Scientist: The target is the CRAL-TRIO domain of mouse Rho GTPase-activating protein 8, paired with a 92-residue minibinder.

Target: PFYDVARHGILQVAGDDRQGRRIFTFSCCRLPPLHQLNHQRLLEYLKYTLDQHVENDYTIVYFHYGLSSQNKPSLGWLQNTYKEFDRKYKKNLKALYVVHPTSLIKALWNIFKPLISHKFGKKVTYCSNLRELREHLQCDQLLIPPEVVRYDEKLQ

Starting binder: SEDEEEDDEISAELEALGYSPTARRAARFFLSPLRRFLNALERAGGNPEDEEVEDAAADLFFAIILLLLFFPAEQVLAVMYAARVYLRRRAQ

Predicted starting complex, target first:
């Protein structure tokens, strides 16, 4: 079906959290250089994968490590992603774990957080390391890229 | 429309400050869900649990997350400036 995108391991279904909610992992280090990936196909794959599960609440674990100018999506892609995901995708996201966030991510979230309700503000949790992630989720079922594990080991 | 005219005026302010066309497009992208959220909140008398408010908040939340996770700093700063200008105009 979507092997051309799925083989990279960018988005994976990774079991359930302790409340029985489906976990998806998104791994930036698995995004290939821009010219090697059809980003429209990426969007279609994200929708296909999430559509099978989003009628119920779900959790995303976002591994930020590895995002760079060489692999990040364009503004146009982000606009299309915003338009293509209807409200059930947006509302049924129960938790977003941002692993290894940059100080910029943290600073900007603190600026935007007052614009939205506390309900949505509580959905975002930072995990500065994998130990903090394990405080929230049982990580043995997660398919954490080895690159992320090695990076995490360097931080300690 | 009045919303387009406002967005054009805010975009012109960004241009005068030297923001790139891409940064100005990012700012305009963000103003739409922000405006819809604030309008919904106003219609609901400030009730954050109103269904229309929660729908608009979900859209805004998603836009913020996409912005935070993927955009370069210049584009994010333009969005922040545009949001501040919009909020100031709305308070008047």
């Amino acid at each position: 079906p979507f092997y051309d995108v799925a083989r990279h391991g960018i988005l994976q279904v990774a079991g359930d959290d302790r409340q029985g909610r489906r976990i998806f992992t998104f791994s930036c280090c698995r995004l290939p250089p821009l010219h090697q990936l059809n980003h429209q196909r990426l969007l279609e794959y994200l929708k296909y994968t999430l559509d099978q599960h989003v009628e119920n609440d779900y959790t995303i674990v976002y591994f930020h490590y590895g995002l760079s100018s060489q692999n990040k999506p364009s503004l146009g892609w982000l606009q299309n992603t915003y338009k293509e995901f209807d409200r059930k995708y947006k509302k049924n996201l129960k938790a977003l774990y941002v692993v290894h966030p940059t100080s910029l991510i943290k600073a900007l979230w603190n600026i935007f957080k007052p614009l939205i309700s506390h309900k949505f503000g509580k959905k975002v949790t930072y995990c500065s390391n994998l130990r903090e992630l394990r405080e929230h989720l049982q990580c043995d079922q997660l398919l954490i890229p080895p690159e992320v594990v090695r990076y995490d080991e360097k931080l300690q | 429309s009045e919303d387009e005219e406002e967005d054009d005026e805010i975009s012109a302010e960004l241009e005068a400050l030297g923001y790139s066309p891409t940064a100005r497009r990012a700012a305009r992208f963000f103003l739409s869900p922000l405006r819809r959220f604030l309008n919904a909140l106003e219609r609901a008398g400030g009730n954050p649990e109103d269904e229309e408010v929660e729908d608009a908040a979900a859209d805004l939340f998603f836009a913020i997350i996409l912005l935070l996770l993927f955009f370069p700093a210049e584009q994010v700063l333009a969005v922040m400036y545009a949001a501040r200008v919009y909020l100031r105009r709305r308070a008047q």

What is the site like?

Colleague: It is largely helical, with aromatic and aliphatic side chains alongside several basic ones. Every structure and binding outcome here is predicted, not measured.

Scientist: What's the likely effect of the first step, Leu60Tyr?

Colleague: Likely no real change, so the start remains the working design. In binder helix 3, leucine touches target Ile116. Tyrosine also reaches Leu115, without evident benefit.

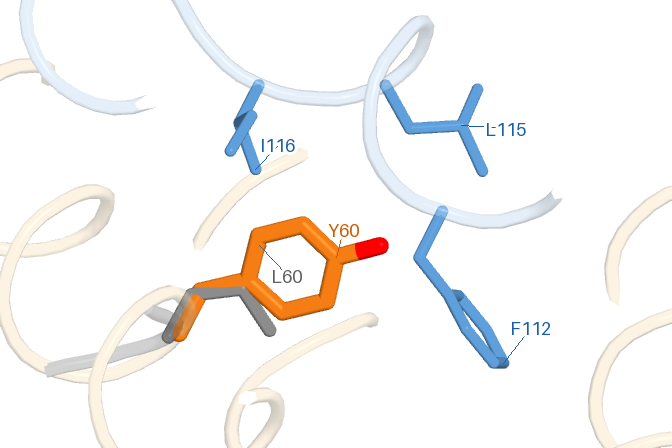
Leu60Tyr near target Phe112, Leu115 and Ile116, with the old side chain gray, the new one orange and target residues blue. Here and below, any dashes link polar atoms that lie close in one sampled model; the discussion ignores those that don't recur across predictions.

Scientist: With Thr22Trp/Phe61Met, would the complex be more or less stable?

Colleague: Less stable, by prediction. Binder position 22, in helix 2, still meets target Leu75. Methionine keeps the old ring's contacts with target Trp109, Phe120 and Val124 but trades Lys123 for Leu93, and the binder shifts. Neither edit can be blamed alone.

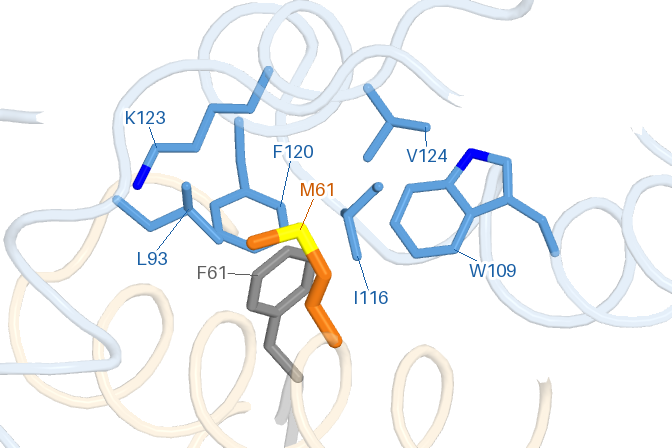
Phe61Met among target Leu93, Trp109, Phe120, Lys123 and Val124.

Scientist: Is the Phe62Glu variant tighter or looser than the working design?

Colleague: Predicted to be looser. Phenylalanine lies against target Thr81, Tyr82, Phe85 and Lys90. Glutamate loses Thr81 and Phe85 but forms a salt bridge with Lys90. Partly burying a charge may cost more than that bridge repays.

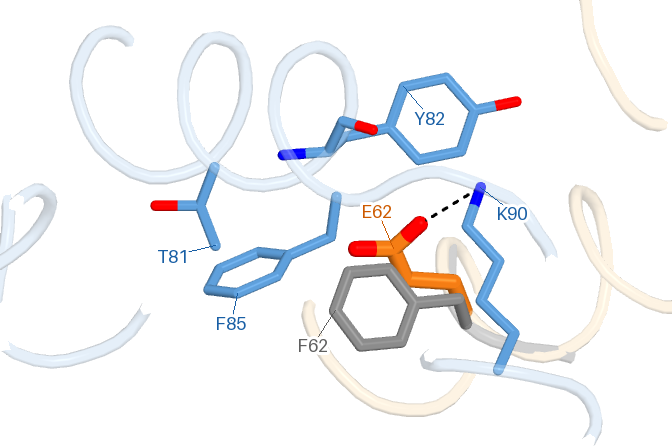
Phe62Glu beside target Thr81, Tyr82, Phe85 and Lys90.

Scientist: How would you describe the impact of Arg25Tyr on binding?

Colleague: Negligible, most likely. The helix 2 arginine only grazes target Leu75 and Gln79, while tyrosine rests on both and hydrogen-bonds to Gln79. Losses elsewhere, including binder Arg36's hydrogen bond to target Tyr82, may offset this.

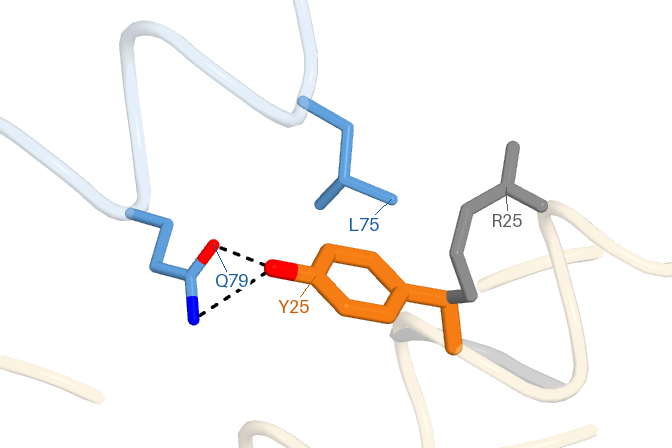
Arg25Tyr with target Leu75 and Gln79.

Scientist: What should we expect from Phe30Thr?

Colleague: Likely little change in binding. The smaller threonine still touches target Phe112, suggesting that this helix 2 position doesn't need a ring.

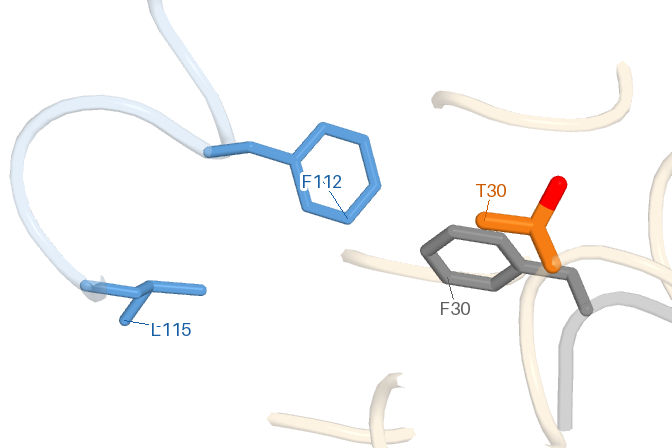
Phe30Thr near target Phe112 and Leu115.

Scientist: Would Ala26Trp/Phe61Trp make the complex more or less stable?

Colleague: Less stable, as modelled. Binder Trp26 adds target Leu78 to alanine's Leu75 contact. Binder Trp61 gains target Leu93, Ile116 and a hydrogen bond to the Phe120 backbone, but loses Val124. The extra bulk may fit poorly, though the two edits can't be separated.

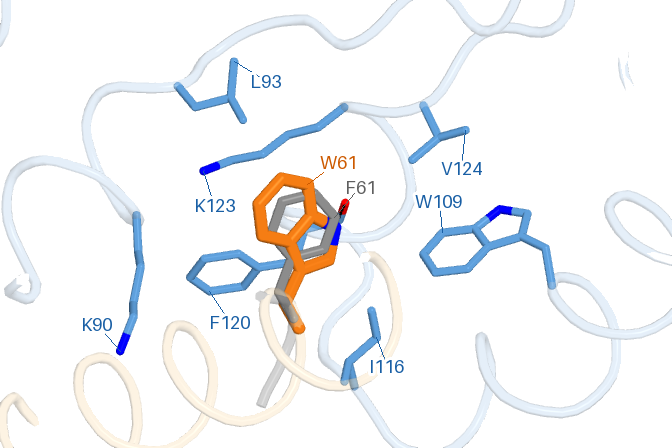
Phe61Trp among target Leu93, Trp109, Ile116, Phe120 and Val124.

Scientist: Does Ala57Glu give a tighter or a looser binder?

Colleague: Tighter, by prediction, and it becomes the working design. The helix 3 alanine touches only target Phe120. Glutamate keeps that contact and hydrogen-bonds to both the backbone and side chain of target Ser117. Its carboxylate plausibly anchors the helix to that loop, which a methyl group cannot do.

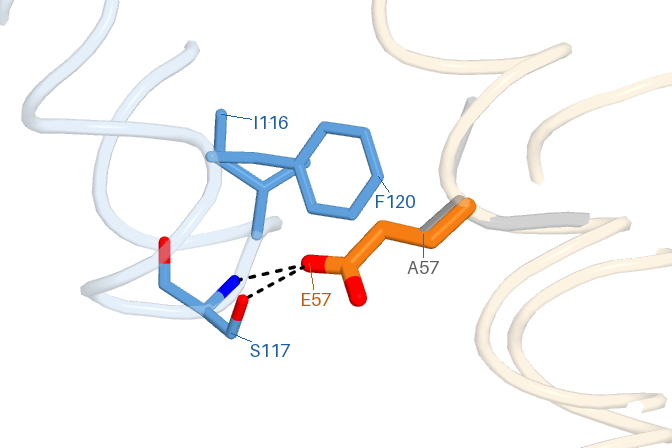
Ala57Glu beside target Ile116, Ser117 and Phe120.

Scientist: What impact does Phe29Leu have on binding?

Colleague: Most likely a negligible one, so phenylalanine stays. Its ring lies against target Gln79 and Tyr82, whereas leucine meets Gln79 and Leu75. One nonpolar contact seems to substitute for another.

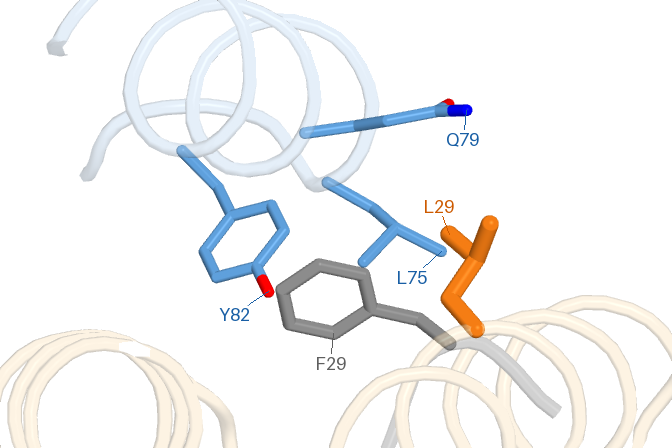
Phe29Leu with target Leu75, Gln79 and Tyr82.

Scientist: What's the likely effect of Phe62Ala/Ala63Val?

Colleague: Likely a gain in binding, and both edits join the working design. Binder Ala62 gives up target Thr81 and Phe85, retaining Tyr82 and Lys90. Binder position 63 touches target Tyr82 before and after. Branched valine may fit that ring more snugly, but this step alone can't assign credit.

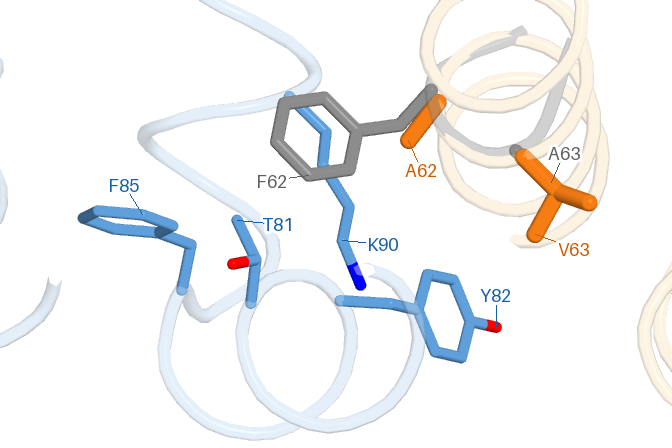
Phe62Ala/Ala63Val near target Thr81, Tyr82, Phe85 and Lys90.

Scientist: If Pro48Tyr went in, would the complex be more or less stable?

Colleague: Slightly less stable, by prediction. This loop proline has no consistent target contact. Tyrosine reaches target Ser117, but binder Leu66 loses target Leu78 and Tyr82. Proline's rigidity may help position the neighbouring helix.

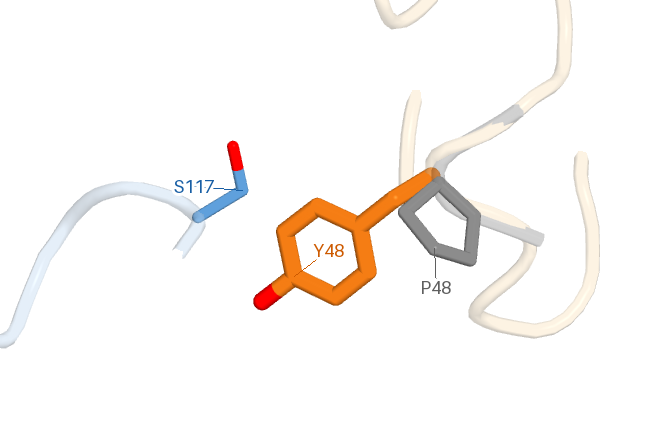
Pro48Tyr with target Ser117.

Scientist: Is the Ala62Phe variant tighter or looser than the working design?

Colleague: Neither; predicted affinity is about the same, so alanine stays. The restored ring regains target Thr81 and Phe85 to no advantage. That points to binder Val63 as the source of the paired gain, and suggests Phe62Glu suffers from its charge rather than the missing ring.

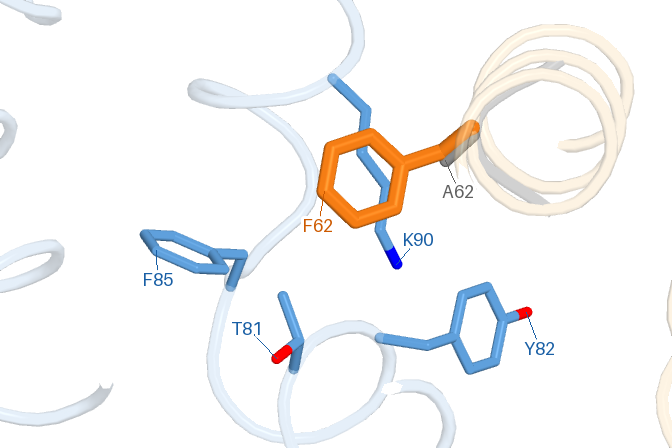
Ala62Phe beside target Thr81, Tyr82, Phe85 and Lys90.

Scientist: How would you describe the impact of Met80Arg?

Colleague: Negligible, most likely, and it isn't kept. In helix 4, methionine touches target Ile111 and Phe112, while arginine retains only Ile111. Binder Leu67 picks up target Phe112, perhaps compensating.

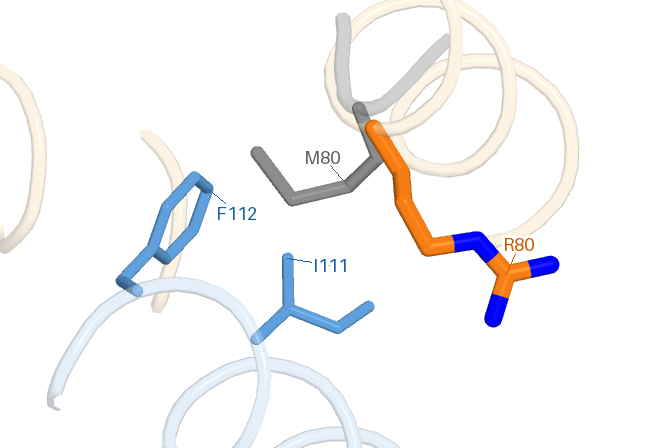
Met80Arg near target Ile111 and Phe112.

Scientist: What is Ala73Met likely to do?

Colleague: Likely a slight gain in binding, and it enters the working design. Both side chains meet target Leu104 from helix 4, but flexible methionine may cover it better. Binder Glu57 and Phe61 also gain target Ile116, so the benefit may be partly indirect.

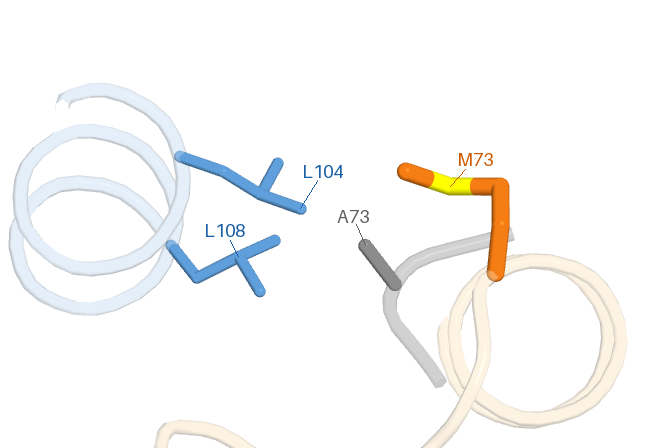
Ala73Met with target Leu104 and Leu108.

Scientist: Would Phe30Tyr leave the complex more or less stable?

Colleague: About equally stable, as computed, so phenylalanine stays. Tyrosine keeps target Phe112 but loses Leu115, and its hydroxyl finds no hydrogen bond with the target.

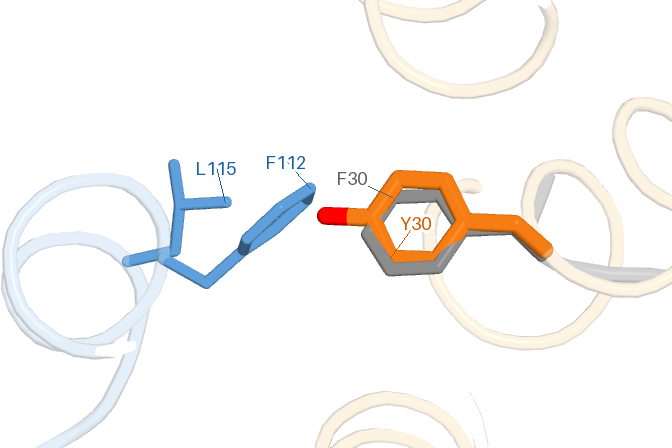
Phe30Tyr beside target Phe112 and Leu115.

Scientist: Which design is best overall?

Colleague: The one carrying Ala57Glu/Phe62Ala/Ala63Val/Ala73Met. It is predicted to bind far better than the start, with a confidently modelled interface.

Its sequence: SEDEEEDDEISAELEALGYSPTARRAARFFLSPLRRFLNALERAGGNPEDEEVEDAEADLFAVIILLLLFFPMEQVLAVMYAARVYLRRRAQ

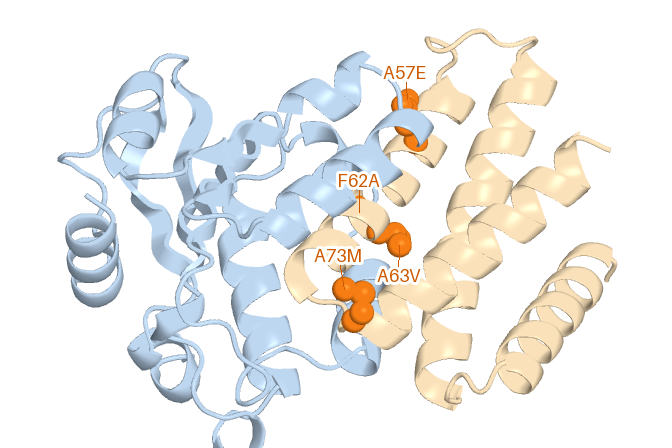
The final complex, with the target pale blue, the binder pale orange and side chains that differ from the start as orange spheres.

Scientist: So what does this target want from a binder?

Colleague: The predictions favor a largely hydrophobic face on helix 3, flanked by helices 2 and 4. Binder Phe61 meets target Phe120, while binder Ile64 and Leu68 cover target Trp109. Acidic binder residues Glu54, Asp55 and Asp59 pair with target lysines and Arg87.

On that base, they favor glutamate at binder position 57 to hydrogen-bond with target Ser117, valine at 63 against target Tyr82 and, modestly, methionine at 73 against target Leu104. Binder position 62 accepts alanine or phenylalanine, and 25, 29, 30, 60 and 80 tolerate the replacements tried.

They disfavor glutamate at 62 and, slightly, tyrosine for binder Pro48. Keeping binder Phe61 and avoiding tryptophan at 22 and 26 looks prudent, though those edits appear only in pairs.